The binder covers a patch of strands and loops on a Pseudomonas CENP-V/GFA domain-containing protein, where hydrophobic side chains lie beside a proline-bearing turn and a loop rich in charge.

Target: MLKGSCLCGAVTYEVDTSLEKAIHCHCSMCRKAHGAAFATYTTVSKKSFRFTTGEADVAAYRSSPEVVRTFCRRCGSNLQFLRDGRDTLGLALGSLDSALGALPVDEIFTEAQPSWYQAPVRHG

Starting antibody Fv: VH: QVQLVQSGAEVKKPGSSVKVSCKASGYTFTDYTISWVRQAPGQGLEYLGIINPEYGQTNYNEKFKGRVTITADKSTSTAYMELSSLRSEDTAVYYCARLSSPRFVIGYEASVWGQGTMVTVSS VL: DVVMTQSPLSLPVTLGQPASISCRSSQSLRDSLFGDFLYWFQQRPGQSPRRLIYEASKRDSGVPDRFSGSGSGTDFTLKISRVEAEDVGVYYCMQDLGGHKTFGQGTKLEIK

Folding the sequences together gives this model.
Amino acid sequence: MLKGSCLCGAVTYEVDTSLEKAIHCHCSMCRKAHGAAFATYTTVSKKSFRFTTGEADVAAYRSSPEVVRTFCRRCGSNLQFLRDGRDTLGLALGSLDSALGALPVDEIFTEAQPSWYQAPVRHG
Amino acid sequence: QVQLVQSGAEVKKPGSSVKVSCKASGYTFTDYTISWVRQAPGQGLEYLGIINPEYGQTNYNEKFKGRVTITADKSTSTAYMELSSLRSEDTAVYYCARLSSPRFVIGYEASVWGQGTMVTVSS
Amino acid sequence: DVVMTQSPLSLPVTLGQPASISCRSSQSLRDSLFGDFLYWFQQRPGQSPRRLIYEASKRDSGVPDRFSGSGSGTDFTLKISRVEAEDVGVYYCMQDLGGHKTFGQGTKLEIK
């Protein structure tokens, strides 16, 4: 059982599954929604996710015809990336409170990276 | 029962515009998208675009961008597709379709299609 | 643009026998969050289309289990385990990568 919350703590949730990977989405809408170079999600079955407190404070924004983004209306924390008709959702991984081991990382929409972004370089 | 009922057949001249209506009933109109698809006589299906009526978000096939406009009227539960600068190759049956499900539903509900609207473009 | 190529374009089948339709995309339809953006549609003669399959392999509500979809990435298959008279029509695959939907050319299934 994994647990997460928004920044102010008003919204909490549980996820009853293991997480397999982290996904960095560089598309412009994800960058704007998160105020960042990319958004980080993990795939979660809709059946395994439940809000535990504060569901009334969860706001939804339909950012494109088939995509909804949920967030805490009190503090603005992003929670879910939902696509109509899919059995899974994208969980905003930064909202997870439970400790995880290292996850493999996928990158998507890297062609939409902002002009100011440079990936960190490891010097060996 | 869930239905999409489209406006009747139209005959148009090249260079003009056509606006096809799609009246939804039997469900909450703002919970679902409406897609538009056309089919030229004897040809396959071609996607035009989509609208979410809740806030009017649209997405268009780039082939038709600049000529197609999709709108929705929440008060009448009606979606519209307008195609401008008509050409003879725009002669087709135009369909509206509900292909989505609400955000909290797992999987897809059965697709619902309008009966189609024949648009004939001839000089 | 993502190009969807179906084969065969014409498929005569004996009643009660299986049928198989192939669909290939010019680029991968695999999405790390949501799986494959591949759909199958059926259009019976004189009727509006209907969706049969979403996410490459999942049946729409009310679609008989004799219809099954398989494949991933760029290569996909629709199978009908036992063709019935009501299955006559044209079958289309469709991709929905990035919201830019494109259909294959269609496969006309006929009873011989």

All structures and binding effects here come from computation rather than measurement. Numbering is sequential along each chain. Binder residues are marked heavy-chain or light-chain, and the residues they contact are the target's. Each mutant is built on and compared with the reference, the best design so far.

Heavy-chain N52P + S101R replaces an asparagine that contacts R62 and hydrogen-bonds to the P65 backbone, and a serine that grazes D84 and G85. Does this compromise binding?

Prediction: Yes, binding is compromised. The mutant cannot be placed reliably. Proline cannot donate that hydrogen bond, but either mutation could be responsible.

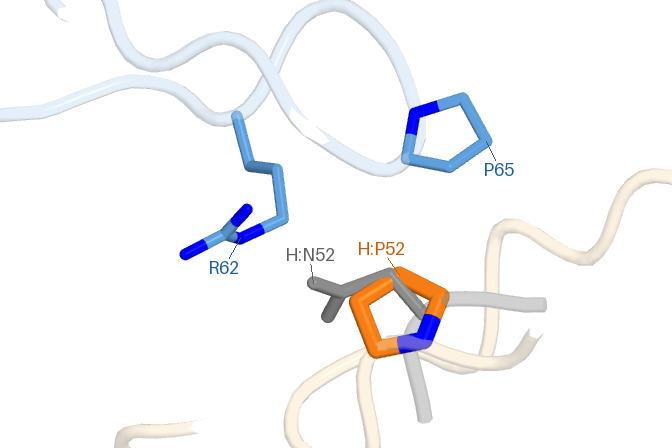
Heavy-chain N52P near target R62 and P65, with the old side chain gray, the new one orange and the target blue. Here and below, any dashes link polar atoms that lie close in one sampled model; the text follows the consensus of the predictions, so the two can differ.

Light-chain S32Y replaces a serine that touches I23 and hydrogen-bonds to D106 and, through its backbone, T43. Does this mutant outperform the reference?

Prediction: It does, and becomes the reference. Tyrosine lies against K21 and I23, while light-chain L33 gains packing with T43 and G90. The ring probably covers surface that serine cannot reach.

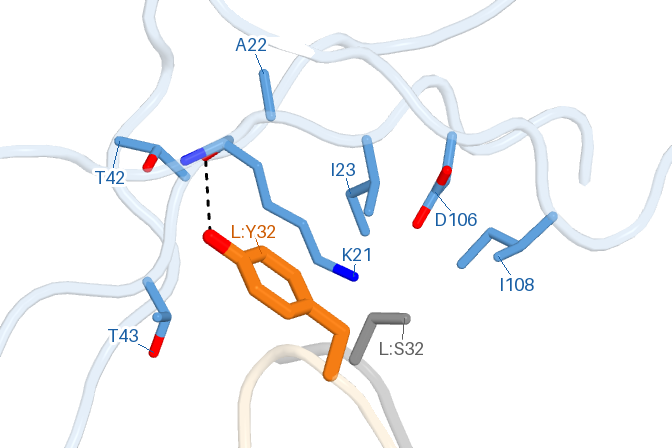
Light-chain S32Y near target K21, I23, T43 and D106.

Heavy-chain R103H replaces an arginine resting on V68, close to the likewise positive R62. What does it do to affinity?

Prediction: It lowers it sharply. No dependable binding geometry emerges, so contacts cannot explain the loss.

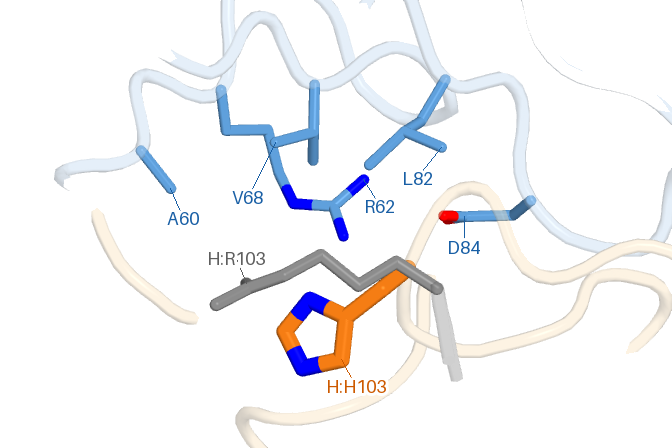
Heavy-chain R103H, laid onto the earlier design's pose, near target R62 and V68.

Heavy-chain N52H changes the asparagine that meets R62 and P65. Is it true that binding is unaffected?

Prediction: No, binding rises, and the mutation is kept. Histidine still lies against both residues but hydrogen-bonds to R62 instead of the P65 backbone, while light-chain L33 loses its backbone bond to T43. A compact polar ring may suit this site by combining packing with hydrogen bonding.

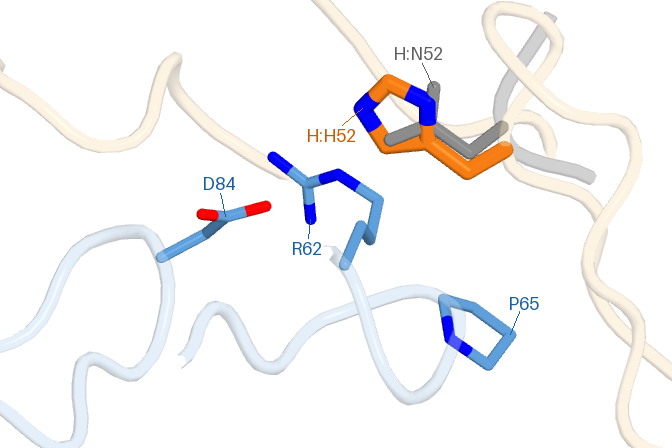
Heavy-chain N52H near target R62, P65 and D84.

Heavy-chain Q57N shortens a glutamine that touches R62 and P65 and hydrogen-bonds to the R62 backbone. How would you characterise its impact on the bound state?

Prediction: The bound state is about as stable, and the reference stays. Asparagine packs against S64 and P65 and preserves the hydrogen bond, which probably suffices.

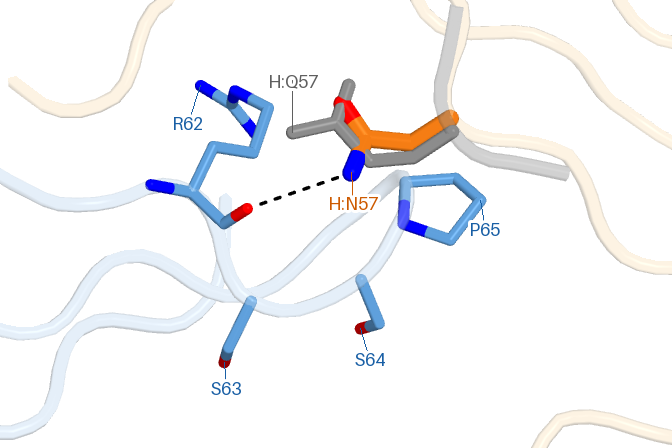
Heavy-chain Q57N near target R62, S64 and P65.

Heavy-chain Q57S + light-chain F37L trims that same glutamine and replaces a phenylalanine lying against R83 and R86. Is binding compromised?

Prediction: Yes, severely. Both new side chains scarcely reach their partners. The lost contacts likely outweigh a new hydrogen bond between the light-chain D96 backbone and R83.

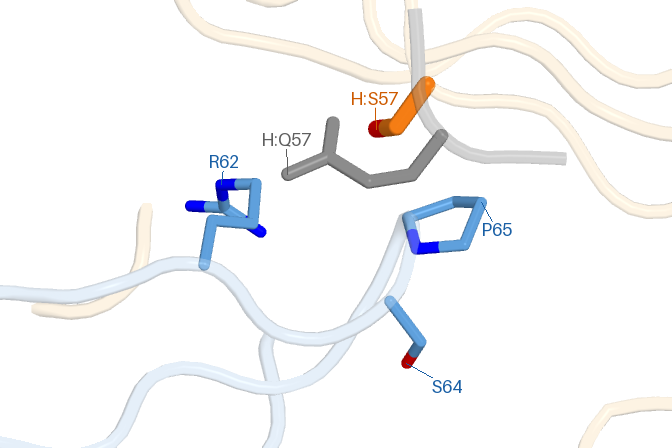
Heavy-chain Q57S near target R62, S64 and P65.

Heavy-chain H52Q + light-chain F34Y alters the histidine on R62 and P65 and a phenylalanine nestled among F81, R83, R86, T88 and L89. Does this mutant outperform the reference?

Prediction: No, it falls far short. Its position on the target is uncertain. The added hydroxyl may crowd the pocket, or the histidine ring may be missed.

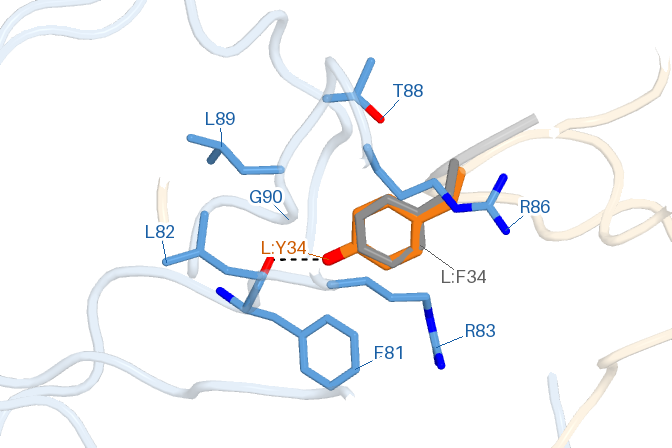
Light-chain F34Y near target F81, R83, R86 and L89.

Heavy-chain I106V + light-chain F37S shrinks an isoleucine touching K46, K47 and D87, and the phenylalanine on R83 and R86. What happens to affinity?

Prediction: It holds roughly steady, and the reference stays. Valine keeps the same partners, while the serine and heavy-chain Y108 form hydrogen bonds to R86. These may compensate for the missing ring.

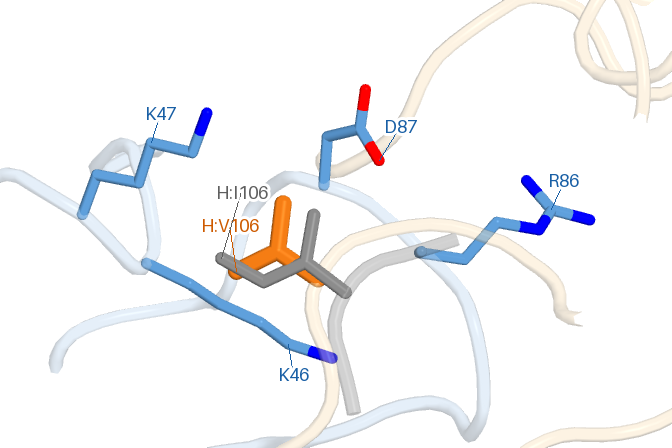
Heavy-chain I106V near target K46, K47 and D87.

Light-chain F37L alone replaces the ring against R83 and R86. Would it leave binding unaffected?

Prediction: No, binding drops. Leucine only brushes the arginines, apparently offering neither phenylalanine's flat face nor serine's hydrogen bond. The larger drop when paired with heavy-chain Q57S suggests that mutation adds a cost.

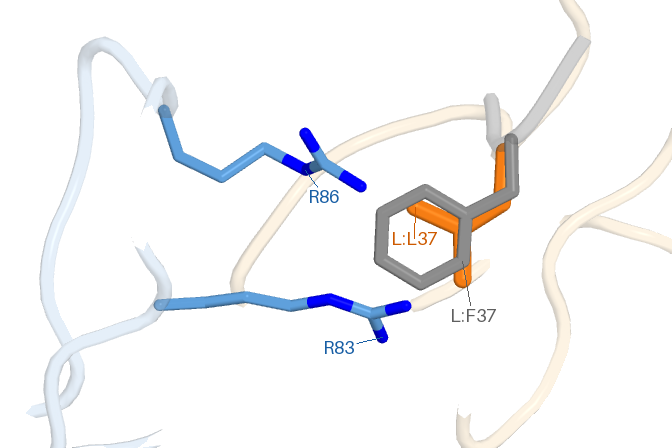
Light-chain F37L near target R83 and R86.

Light-chain Y32F removes the hydroxyl from a tyrosine that, in the current model, touches K21, I23 and I108 and hydrogen-bonds to D106 and, through its backbone, T43. How does the bound state respond?

Prediction: Its stability is essentially unaltered, and tyrosine stays. Phenylalanine covers K21, A22 and I23 and keeps the backbone bond, suggesting that the ring matters more than the hydroxyl.

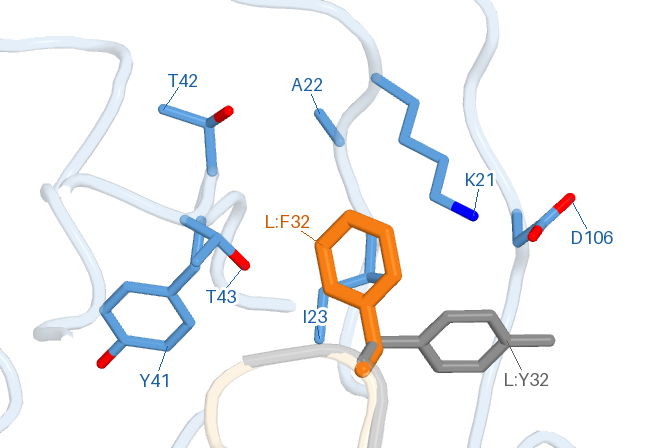
Light-chain Y32F near target K21, A22, I23 and T43.

Heavy-chain R103Q + light-chain G98Y changes the arginine on V68 and a glycine with no lasting target contact. Does this compromise binding?

Prediction: No, it strengthens it, and both mutations are kept. Glutamine still rests on V68, and tyrosine reaches F109. Heavy-chain F104 gains T70 and heavy-chain V105 bonds backbone to backbone with G85, although their loop loses its K47 contact and a bond to D87. Light-chain Y32 also rearranges its hydrogen bonds. Added aromatic packing and less positive charge near R62 could each help, but neither mutation is tested alone.

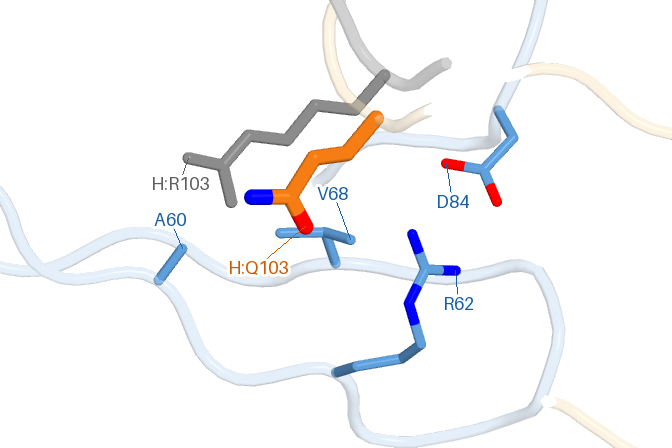
Heavy-chain R103Q near target R62 and V68.

Light-chain G35Y + G99D adds side chains to glycines that skim R86 and R83, respectively. Is it correct that this mutant outperforms the reference?

Prediction: No, it underperforms. Tyrosine hydrogen-bonds to D87, but aspartate finds no consistent partner, and light-chain Y32 loses its bonds to K21 and T42 while regaining one to T43. Either glycine may help its loop keep a suitable shape.

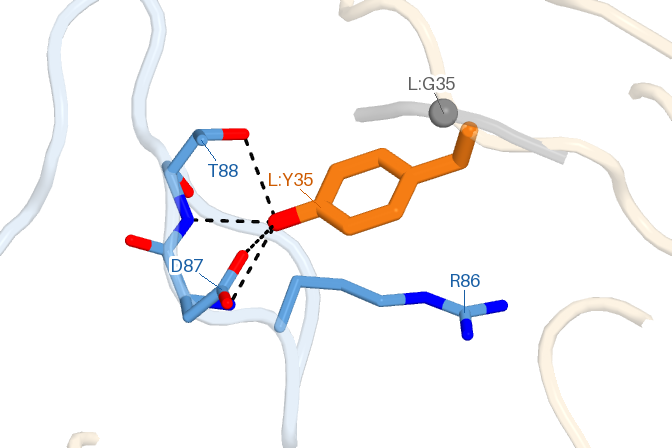
Light-chain G35Y near target R86, D87 and T88.

Heavy-chain T58M + light-chain E55D changes a threonine at the fringe of P65 and a glutamate against R86, near the likewise negative D87. What does this do to affinity?

Prediction: Nothing meaningful, so the reference stays. Methionine remains peripheral, and aspartate forms a salt bridge with R86 but is still near D87. Gains and losses elsewhere, mostly around light-chain Y32, may even out the balance.

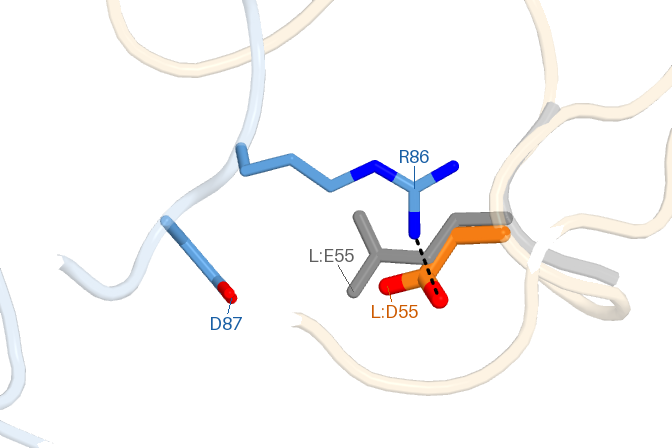
Light-chain E55D near target R86 and D87.

Light-chain Y32H replaces the tyrosine now spread across K21, I23, T42 and T43. Is binding left unaffected?

Prediction: No, it drops steeply. Histidine touches only T43 and T88, and light-chain L33 loses its hold on T43. The smaller, more polar ring seems a poor match for the surface around I23, which tyrosine and phenylalanine both cover.

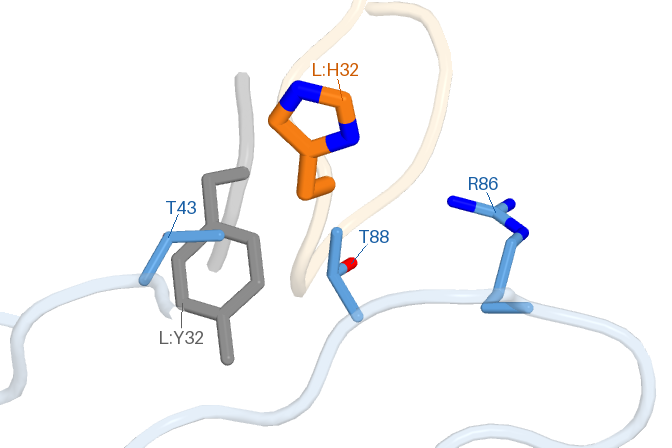
Light-chain Y32H, with the old binder laid onto the new pose, near target T43, R86 and T88.

Heavy-chain T33Q lengthens a threonine that sits against P65. How would you characterise its impact on the bound state?

Prediction: The bound state is greatly destabilised. The model settles on no trustworthy arrangement, so crowding against the rigid proline is only a possible explanation.

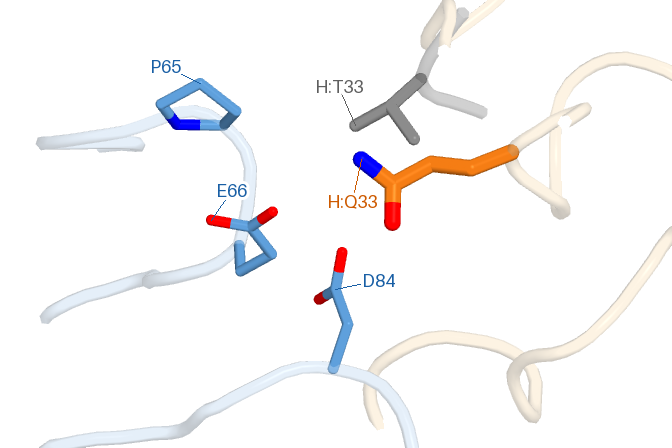
Heavy-chain T33Q near target P65, E66 and D84.

Heavy-chain T33D + I50V changes that threonine on P65 and an isoleucine touching P65 and E66. Is binding compromised?

Prediction: Yes, badly. Aspartate gives up P65 and sits near the negative D84, valine no longer reaches E66, and heavy-chain V105 and light-chain Y32 lose hydrogen bonds. Charge repulsion and thinner packing may both contribute.

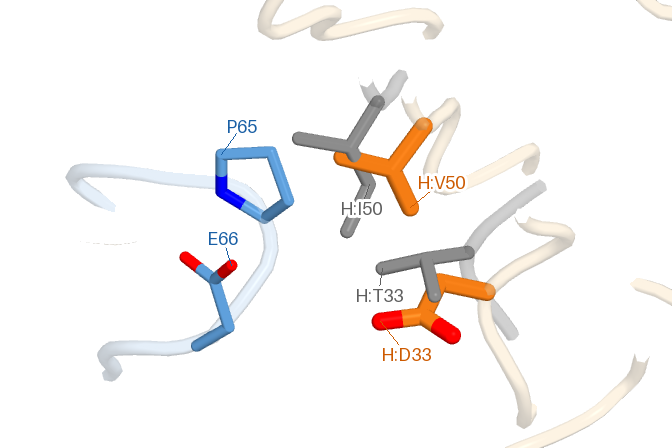
Heavy-chain T33D + I50V near target P65 and E66.

The best design carries heavy-chain N52H + R103Q and light-chain S32Y + G98Y, and is predicted to bind far better than the start.

Final Fv: VH: QVQLVQSGAEVKKPGSSVKVSCKASGYTFTDYTISWVRQAPGQGLEYLGIIHPEYGQTNYNEKFKGRVTITADKSTSTAYMELSSLRSEDTAVYYCARLSSPQFVIGYEASVWGQGTMVTVSS VL: DVVMTQSPLSLPVTLGQPASISCRSSQSLRDYLFGDFLYWFQQRPGQSPRRLIYEASKRDSGVPDRFSGSGSGTDFTLKISRVEAEDVGVYYCMQDLYGHKTFGQGTKLEIK

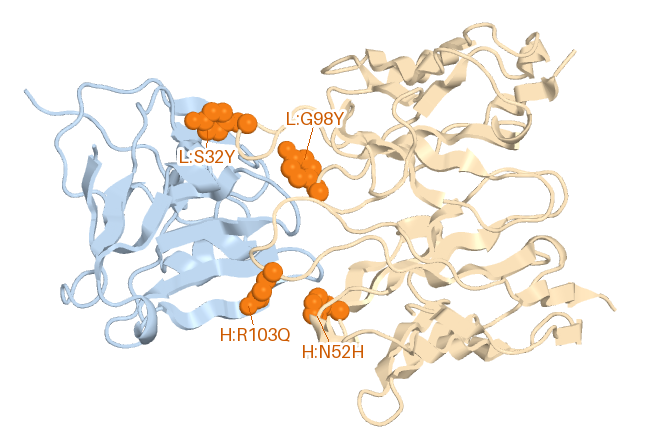
The whole final complex, with the target pale blue, the binder pale orange and side chains that differ from the start as orange spheres.

For this target, the predictions favor hydrophobic and aromatic coverage of the strands: tyrosine or phenylalanine at light-chain 32 over K21 and I23, with light-chain L33 and F34 around F81. At the charged R83 to D87 stretch, they favor phenylalanine at light-chain 37, though serine is tolerated alongside heavy-chain I106V. Light-chain K58, D96 and K101 supply modelled salt bridges to D87, R83 and E66.

Around R62 and P65, the predictions favor heavy-chain T33, I50 and H52, with an amide at heavy-chain 57 to reach the target backbone. Neutral heavy-chain Q103 on V68 and aromatic light-chain Y98 on F109 are favored as a pair.

They disfavor histidine at light-chain 32 or heavy-chain 103, leucine at light-chain 37 and glutamine at heavy-chain 33. An acid at heavy-chain 33, close to D84, is also suspect, though it is tested only in combination.